Student: The target is S23 ribosomal protein from the FCB group: MREYGFEKLSVWQNSRKLVKQVYCLTKQLPSEEKFGLSSQMQRAIVSVSSNIAEGASRAGNKDQSHFYQTAYASLMEVLCQLMLCFDLGFIKEEKYNNIREAIDKISYQINQLRNSALNKPSQPSQPSQPSQPSKPSQSK

The starting antibody Fv, with its heavy chain (HC) and light chain (LC) each numbered sequentially, is: VH: QITLKESGPTLVKPTQTLTLTCTFSGFSLSSGFTDESWIRQPPGKALEWLASIDSDDDKDYNPSLKSRLTVTKDTSKNQVVLTMTNMDPVDTATYYCARDDGFRFDYWGQGTLVTVSS VL: DIQMTQSPSSLSTSVGDRVTITCRASQDVYKFLAWYQQKPGKAPKLLIYDASKLQSGVASRFSGSGSGTDFTFTISSLQPEDVATYFCQQDLDTPYTFGQGTKLEIK

Computed backbone of the complex, before any changes:
């Protein structure tokens, strides 16, 4: 079976594990939250994995960086919702800490992907203008 | 009190398959947020992570050994099993099981020395 | 794979002395580094995680610092029971990898 490039990313593999942890957690919430926190957390955590995969599949560095930024924002949404679960007494401190550390690791890895995408050297295209100052300033 | 205990053969001949079992006490291997891992240490050398398995049976393997390793979990017995094929004298090591609670190996078994001799 | 290199490989000091061991990662691991103590014939014992956090039940004379690629483990005042080999380990990415160890002895 063919393995696509995003499947090789450790951050994507780690995000899959976090999806399972969040789904397990949300099924333990009160049934009143089925269409509240449970649904919102599930949507947000799926968005993390989806945007990592989409970013890795894009050709342009700016496009990649945009999807990785969206993945990061979705992960911060999950962190907020996790904190609300803890504040409301739905989860104990040990479970909160374990998921929070997973979020810390994945957020760092998403930032590494985004920084790598932004810092990749790009080959300059031939400019469409026939003449211009050809030398960019070498600044520190 | 959380304890882990490795069991299995201490002597294996080259080309044979090693099977080690880790039995966990004081916590359940059912749906949790911990991984269970196998780590080995050749005499006088650094520790080497081999494999991990989570509560949903998702598995990670050291890529250098992936073709030789299988890890499985039996939650009804509270056990994790490592299988390593085609043993060689260089695989002589103390084999540990350990728990990873999301960011550290916080509990380790005593380890079992497995000698592979021709 | 992320390689972990420790320095020194062995160290001999006196009871009461400050001990410093360093660990270098071949690539940026941020804070995701742990320190273990291993006595002969025993399993490793976790001392420090997330580079600087003390594991529950571990004496306060042990500490860690650093981020990125360069990390330091310190024993503020060496005790006789601290004779052991000490390892760093990165847990950012699989395969999880360990330093080769620093053997600590008392003069």
């Amino acid at each position: 079976m063919r393995e696509y490039g995003f499947e090789k990313l450790s951050v994507w593999q780690n995000s899959r594990k976090l999806v399972k942890q969040v789904y397990c957690l949300t099924k333990q919430l009160p049934s009143e939250e089925k269409f509240g926190l449970s649904s919102q957390m599930q949507r947000a955590i799926v968005s993390v994995s989806s945007n990592i995969a989409e970013g890795a599949s894009r050709a342009g560095n700016k496009d990649q960086s945009h999807f990785y930024q969206t993945a990061y924002a979705s992960l911060m949404e999950v962190l907020c919702q996790l904190m609300l679960c803890f504040d409301l007494g739905f989860i104990k401190e040990e479970k909160y800490n374990n998921i929070r550390e997973a979020i810390d690791k994945i957020s760092y890895q998403i930032n590494q992907l985004r920084n790598s995408a932004l810092n990749k050297p790009s080959q300059p295209s031939q400019p469409s203008q026939p003449s211009q100052p050809s030398k960019p300033s070498q600044s520190k | 009190q959380i304890t882990l205990k490795e069991s299995g053969p201490t002597l294996v001949k080259p080309t044979q398959t090693l099977t080690l079992t880790c039995t966990f006490s004081g916590f359940s291997l059912s749906s949790g947020f911990t991984d269970e891992s196998w780590i080995r240490q050749p005499p006088g050398k650094a520790l080497e992570w081999l494999a991990s398995i989570d509560s949903d049976d998702d598995k990670d393997y050291n890529p250098s050994l992936k073709s030789r390793l299988t890890v499985t979990k039996d939650t009804s017995k509270n056990q994790v099993v490592l299988t390593m094929t085609n043993m060689d004298p260089v695989d002589t090591a103390t084999y540990y099981c350990a728990r990873d609670d999301g960011f550290r190996f916080d509990y380790w078994g005593q380890g079992t020395l497995v000698t592979v001799s021709s | 794979d992320i390689q972990m290199t420790q320095s020194p490989s062995s160290l001999s000091t006196s009871v009461g002395d400050r001990v410093t061991i360093t660990c270098r990662a071949s690539q940026d691991v941020y804070k995701f580094l742990a320190w273990y103590q291993q006595k002969p014939g025993k399993a490793p014992k976790l001392l420090i995680y997330d580079a600087s956090k003390l594991q529950s039940g571990v004496a306060s004379r042990f500490s860690g610092s650093g981020s990125g690629t360069d990390f330091t483990f310190t024993i503020s005042s060496l005790q006789p029971e601290d004779v052991a080999t000490y390892f760093c380990q990165q847990d950012l990415d699989t395969p999880y990898t360990f330093g080769q160890g620093t053997k600590l002895e008392i003069k």

Tutor: All structures and binding changes here are computed predictions, with no laboratory measurement behind them.

Student: What does HC D54Y do? The original aspartate only grazes target Lys17.

Tutor: It is predicted to be harmful, so the start remains the parent sequence, on which variants are built. The model cannot place this variant reliably. Losing a negative charge near a lysine may matter, as may the added bulk.

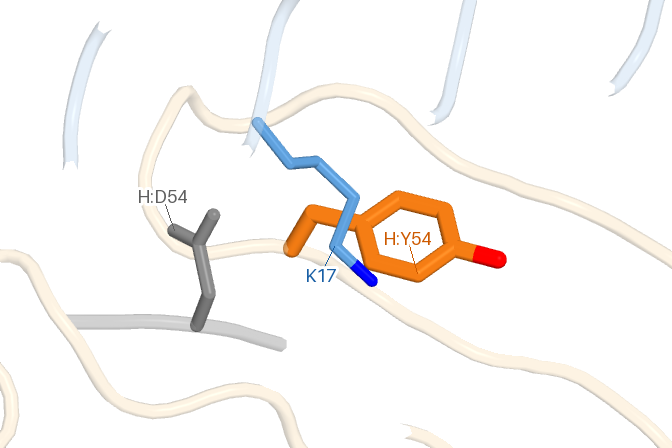
HC D54Y is shown near target Lys17, with the old side chain gray, the new one orange and the target blue. In every panel, a dashed line is a polar contact in that particular model; the text goes by what most predictions agree on, which may be fewer bonds.

Student: HC Phe33 rests against target Lys95, and LC Leu92 against target Tyr108 and Gln109. What about HC F33M with LC L92K?

Tutor: That pair scores below the parent sequence, and its binding geometry is uncertain. Methionine gives up a flat ring and lysine puts charge into a packing position, so either could be responsible.

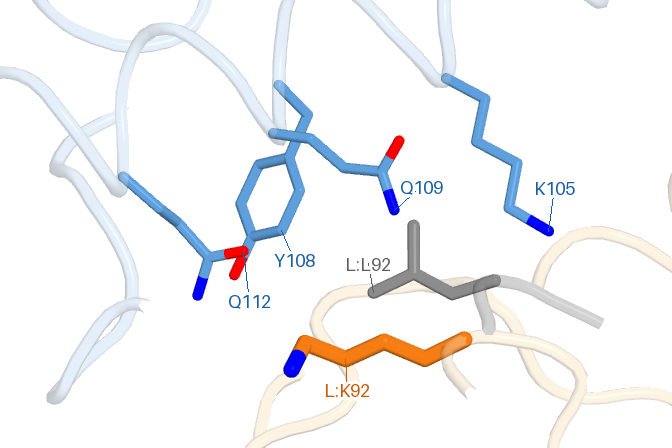
LC L92K is shown with target Lys105, Tyr108, Gln109 and Gln112.

Student: And LC D28N with LC D50E?

Tutor: LC Asp28 hydrogen-bonds to target Tyr108, while LC Asp50 sits near the similarly charged target Glu101. The variant is predicted to be harmful. There is no dependable structure, but asparagine may accept the hydrogen bond less well, and glutamate could bring the negative charges closer.

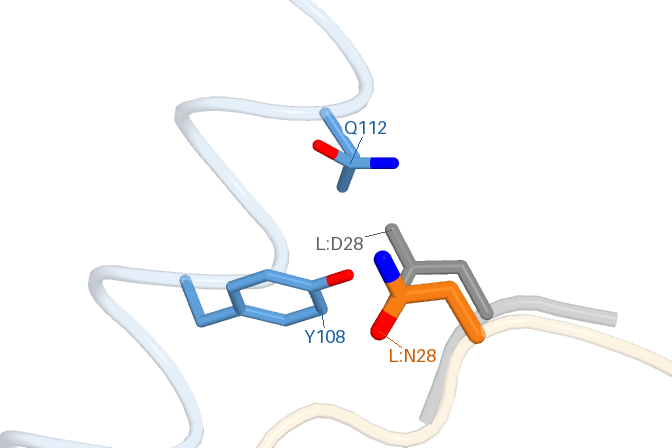
LC D28N appears beside target Tyr108 and Gln112.

Student: HC Asp101 brushes target Asn98, and LC Phe32 lies against target Asp104, Lys105 and Tyr108. How do HC D101L and LC F32L fare together?

Tutor: They are predicted to be harmless, but bring no gain and are not kept. The new contacts are unresolved. Leucine might replace some of the ring's packing, or the mutations might offset each other.

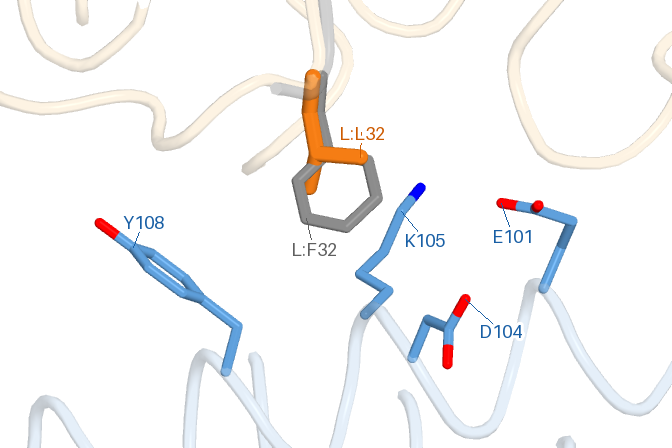
LC F32L is overlaid on the parent's pose, with target Glu101, Asp104, Lys105 and Tyr108.

Student: What happens with LC D28S and LC K31H?

Tutor: LC Asp28 has that hydrogen bond to target Tyr108, and LC Lys31 forms a salt bridge with target Asp104. This variant scores below the parent sequence and has no trustworthy placement. Serine may be too short for the bond, and histidine, mostly uncharged at neutral pH, is probably a poor partner for aspartate.

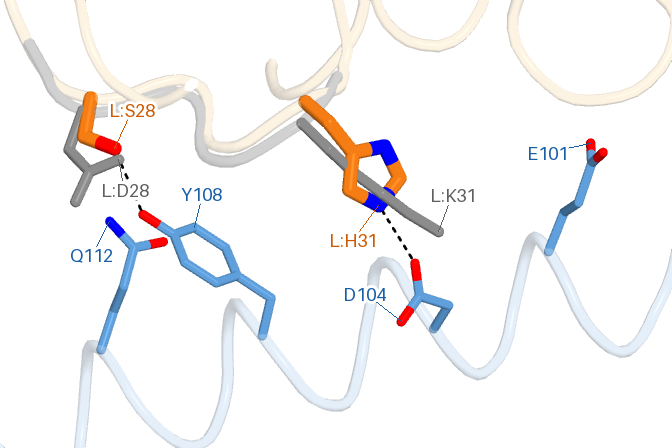
LC D28S and K31H are shown with target Glu101, Asp104, Tyr108 and Gln112.

Student: LC Tyr30, in CDR-L1, leans on target Tyr108. What does LC Y30L do alone?

Tutor: The mutation is predicted to be harmful. Where the leucine settles is unclear, but a broad aromatic ring plausibly fits against the target's tyrosine better than a branched side chain does.

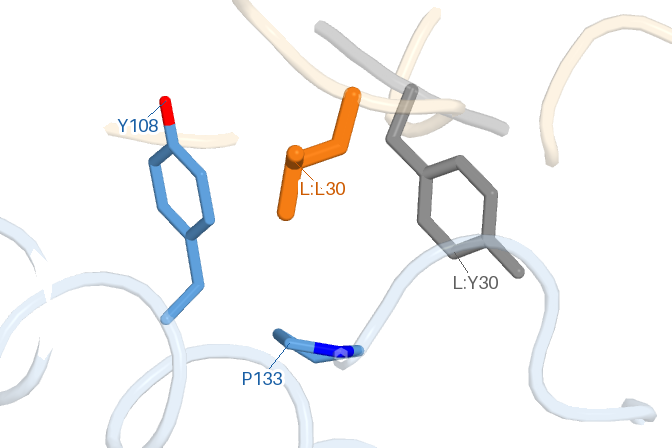
LC Y30L is drawn with target Tyr108 and Pro133.

Student: Suppose LC Y30R changes that same neighbor of target Tyr108, while LC D50K reverses the charge near target Glu101?

Tutor: The combination scores below the parent sequence, with no clear binding arrangement. Lysine should suit a nearby glutamate, so losing the tyrosine is a reasonable suspect, although this pair cannot separate the effects.

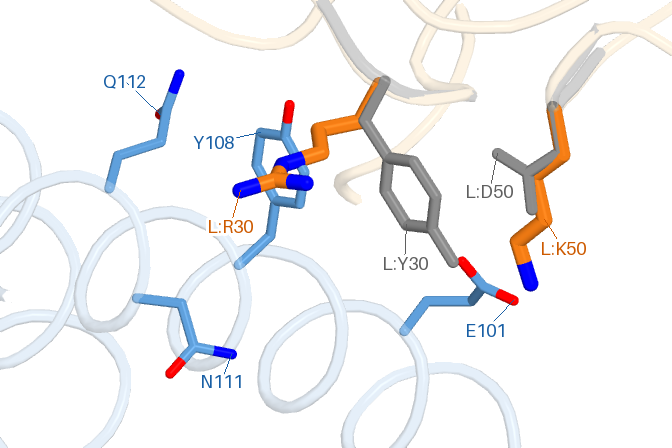
LC Y30R and D50K are overlaid on the parent's pose, with target Glu101, Tyr108, Asn111 and Gln112.

Student: HC Asp58 lies against target Lys20 and forms a salt bridge with it, while LC Asp93 hydrogen-bonds to target Ser10. What comes of HC D58E with LC D93S?

Tutor: Together they are predicted to be harmful, and their contacts cannot be read with confidence. Glutamate keeps the charge but may hold it too far out, while serine might not reach the hydrogen-bond partner.

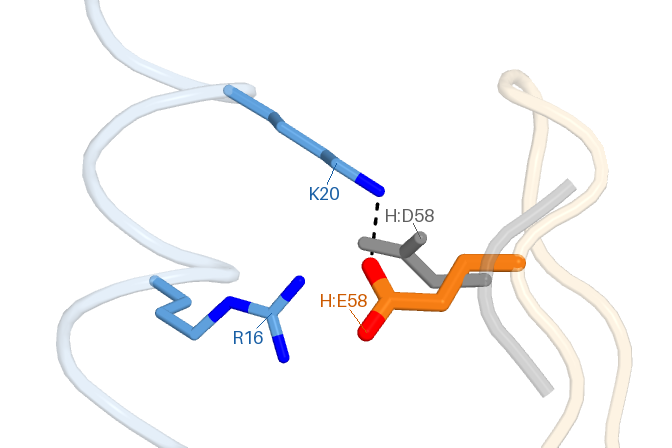
HC D58E is shown with target Arg16 and Lys20.

Student: What about LC D50F alone, replacing the CDR-L2 acid beside target Glu101 with a neutral ring?

Tutor: It scores below the parent sequence, and there are no reliable contacts to explain why. Removing the like charge is not sufficient here, perhaps because a bulky hydrophobic ring suits this polar spot poorly.

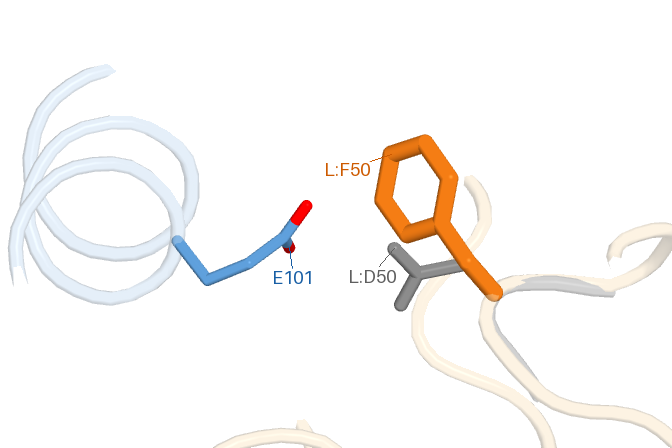
LC D50F is overlaid on the parent's pose, beside target Glu101.

Student: How does LC Y30A do with LC D93S?

Tutor: LC Tyr30 rests on target Tyr108, and LC Asp93 has its hydrogen bond to target Ser10. This variant is predicted to be harmful, with its position on the target left in doubt. Alanine removes nearly the whole packing surface, which fits the idea that the ring matters. The serine's share is unknown, since it comes paired with another mutation again.

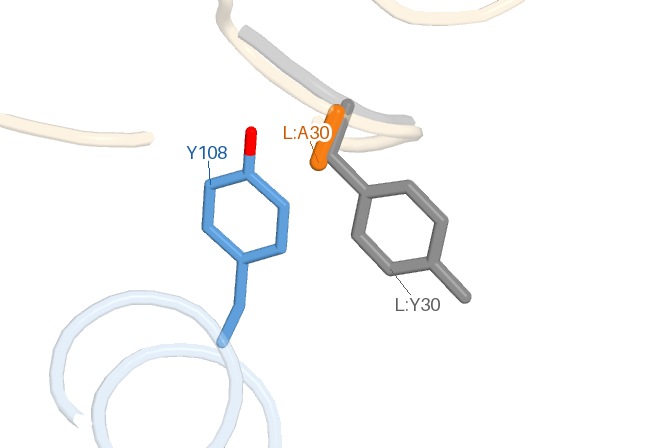
LC Y30A appears beside target Tyr108.

Student: HC Asp58 pairs with target Lys20, and HC Phe103, in CDR-H3, presses against target Glu101. What is the effect of HC D58K with HC F103L?

Tutor: The pair scores below the parent sequence. No dependable complex emerges, but a lysine facing target Lys20 would be expected to turn attraction into repulsion. The smaller leucine could also contribute.

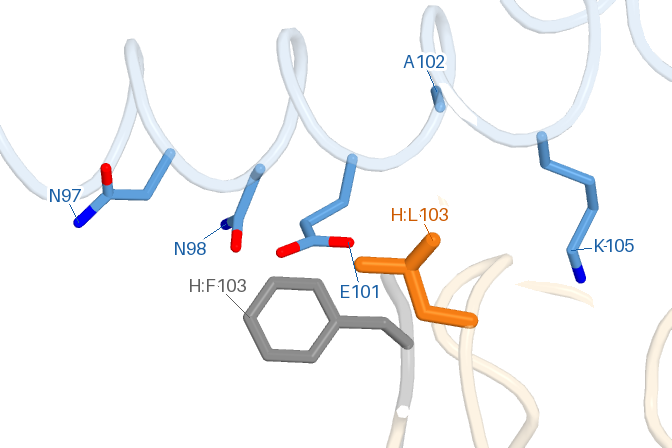
HC F103L is drawn with target Asn97, Asn98, Glu101, Ala102 and Lys105.

Student: And the neighboring CDR-L3 mutations LC L92Q and LC D93Y?

Tutor: LC Leu92 sits against target Tyr108 and Gln109, and LC Asp93 bonds to target Ser10. Changing both is predicted to be harmful. The geometry is uncertain, though glutamine may be too polar for that packing role and tyrosine too large to preserve the hydrogen bond.

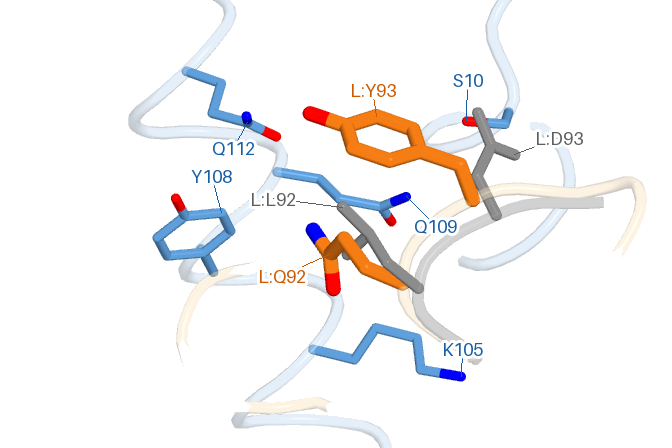
LC L92Q and D93Y are overlaid on the parent's pose, with target Ser10, Lys105, Tyr108, Gln109 and Gln112.

Student: HC Ser55, in CDR-H2, has no consistent contact with the target. What does HC S55W do?

Tutor: It is predicted to be helpful, and this variant becomes the parent sequence. The tryptophan lies across target Lys20, Gln21 and Cys24, on neighboring turns of a helix. Around it, HC Asp54 and Asp56 gain salt bridges to target Lys20, while HC Asp58 stops packing against that lysine. LC Leu92 also picks up target Lys105. The large ring probably fills space that serine leaves empty, covering the lysine's hydrocarbon stem while the acids meet its charged tip.

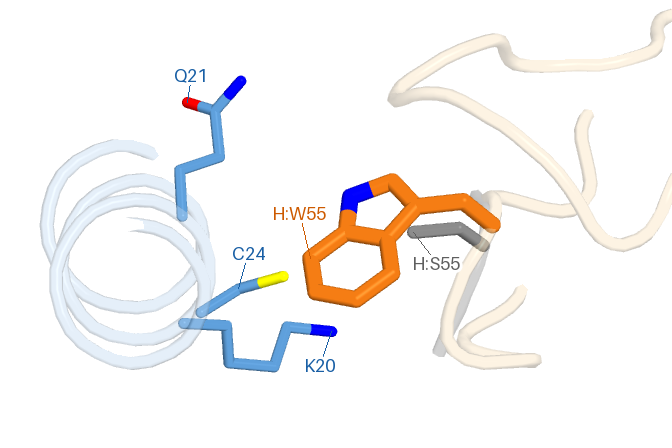
HC S55W is shown with target Lys20, Gln21 and Cys24.

Student: On that background, what about HC F103L with LC D50K? The phenylalanine touches target Glu101, and the aspartate puts a like charge close to it.

Tutor: The variant is predicted to be harmless, about level with the parent sequence, and is not carried forward. HC Leu103 still touches target Glu101. LC Lys50 rests against it too and forms salt bridges with target Glu101 and Asp104, but LC Lys31 loses its own bridge to target Asp104. One lysine may simply be taking over the other's job, or the smaller leucine may cancel a gain.

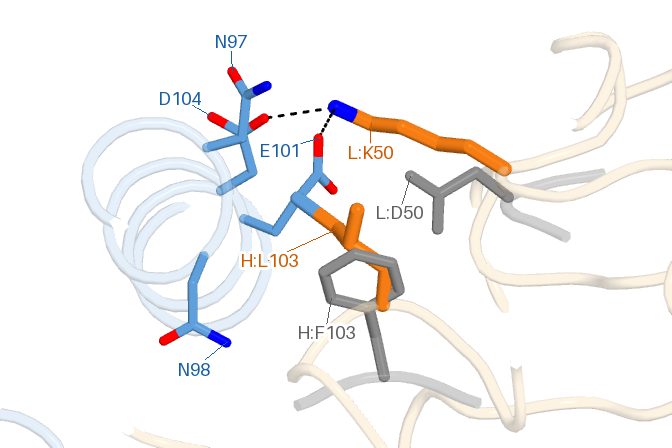
HC F103L and LC D50K are shown with target Asn97, Asn98, Glu101 and Asp104.

Student: What happens with LC K31Q and LC F32R?

Tutor: In the parent sequence, LC Lys31 bridges to target Asp104, and LC Phe32 covers target Glu101, Asp104 and Lys105. The variant scores far below the parent sequence and cannot be placed reliably. Glutamine has no charge for the bridge, and arginine replaces a flat nonpolar surface with a positive charge near target Lys105. Either or both could account for the large drop.

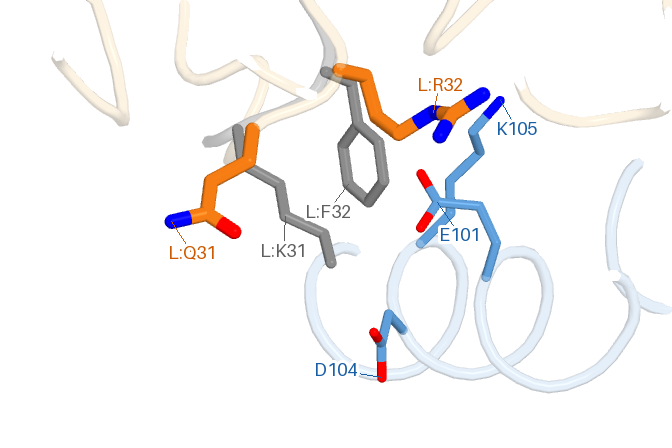
LC K31Q and F32R are overlaid on the parent's pose, with target Glu101, Asp104 and Lys105.

Student: LC Gln55 makes no lasting contact with the target, while LC Asp91 has a backbone hydrogen bond with target Lys105. How do LC Q55E and LC D91N fare?

Tutor: They score above the parent sequence, and both are carried forward. LC Glu55 still has no regular target partner, and LC Asn91 keeps the backbone bond. The one new contact is a salt bridge from LC Lys53 to target Glu101. Moving a negative charge may help indirectly, but the mutated residues' own contacts do not explain the gain.

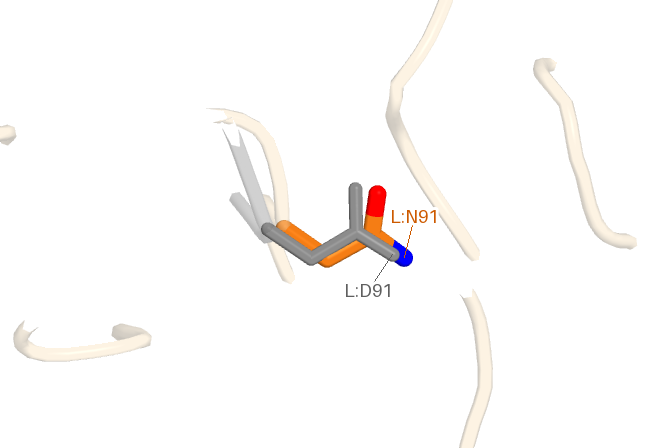
LC D91N is shown, with no target residue near enough to be drawn.

Student: And HC F103Y with LC Y96W? HC Phe103 rests on target Glu101, and LC Tyr96 does not consistently reach the target.

Tutor: This pair is predicted to be helpful and joins the parent sequence. HC Tyr103 now touches target Asn97 as well as Glu101, and LC Trp96 meets Lys140, in the loop at the target's end. The antibody shifts on the target, losing the salt bridges from HC Asp60 to target Lys17 and from LC Lys31 and Lys53 to target Glu101. Broader aromatic packing may outweigh those losses, though neither mutation can take the credit alone.

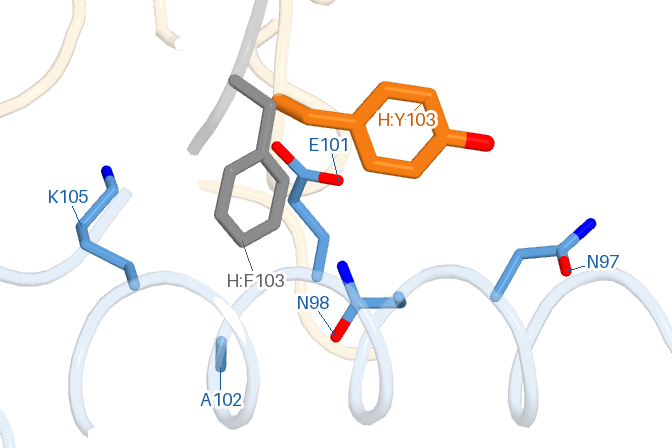
HC F103Y is drawn with target Asn97, Asn98, Glu101, Ala102 and Lys105.

Student: Which variant is best overall?

Tutor: That last one, carrying HC S55W and F103Y with LC Q55E, D91N and Y96W. It scores far above the start, and its interface is predicted with moderate confidence. Its sequence is: VH: QITLKESGPTLVKPTQTLTLTCTFSGFSLSSGFTDESWIRQPPGKALEWLASIDWDDDKDYNPSLKSRLTVTKDTSKNQVVLTMTNMDPVDTATYYCARDDGYRFDYWGQGTLVTVSS VL: DIQMTQSPSSLSTSVGDRVTITCRASQDVYKFLAWYQQKPGKAPKLLIYDASKLESGVASRFSGSGSGTDFTFTISSLQPEDVATYFCQQNLDTPWTFGQGTKLEIK

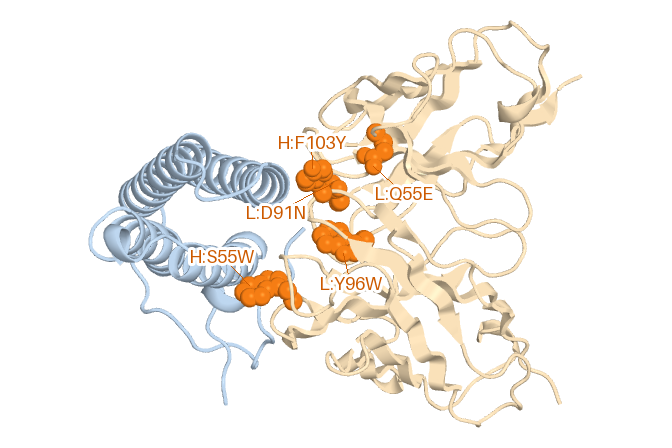
The whole final complex is shown with the target pale blue, the binder pale orange and the side chains that differ from the start as orange spheres.

Student: So what does this target want from a binder?

Tutor: The predictions favor aromatic rings laid against its helices, with complementary charges around them. The clearest case is tryptophan at HC 55, over target Lys20, Gln21 and Cys24, flanked by aspartates at HC 54, 56 and 58 that pair with that lysine. HC Phe33 spans target Gln21, Cys24, Lys95, Asn98 and Ile99, and HC Tyr103 covers target Asn97 and Glu101.

On the light chain, they favor Tyr30 and a hydrophobic Leu92 against target Tyr108, a nonpolar side chain at LC 32 and lysine at LC 31 for target Asp104. LC Asp28 and Asp93 supply hydrogen bonds to target Tyr108 and Ser10. LC Glu55 with Asn91 is favored as a pair, as is LC Trp96 with HC Tyr103.

The predictions argue against removing the ring at LC 30, or putting tyrosine at HC 54 or phenylalanine at LC 50. Less certainly, because the evidence comes from paired mutations, they also disfavor positive charge at HC 58, LC 32 or LC 92, all of which lie beside target lysines.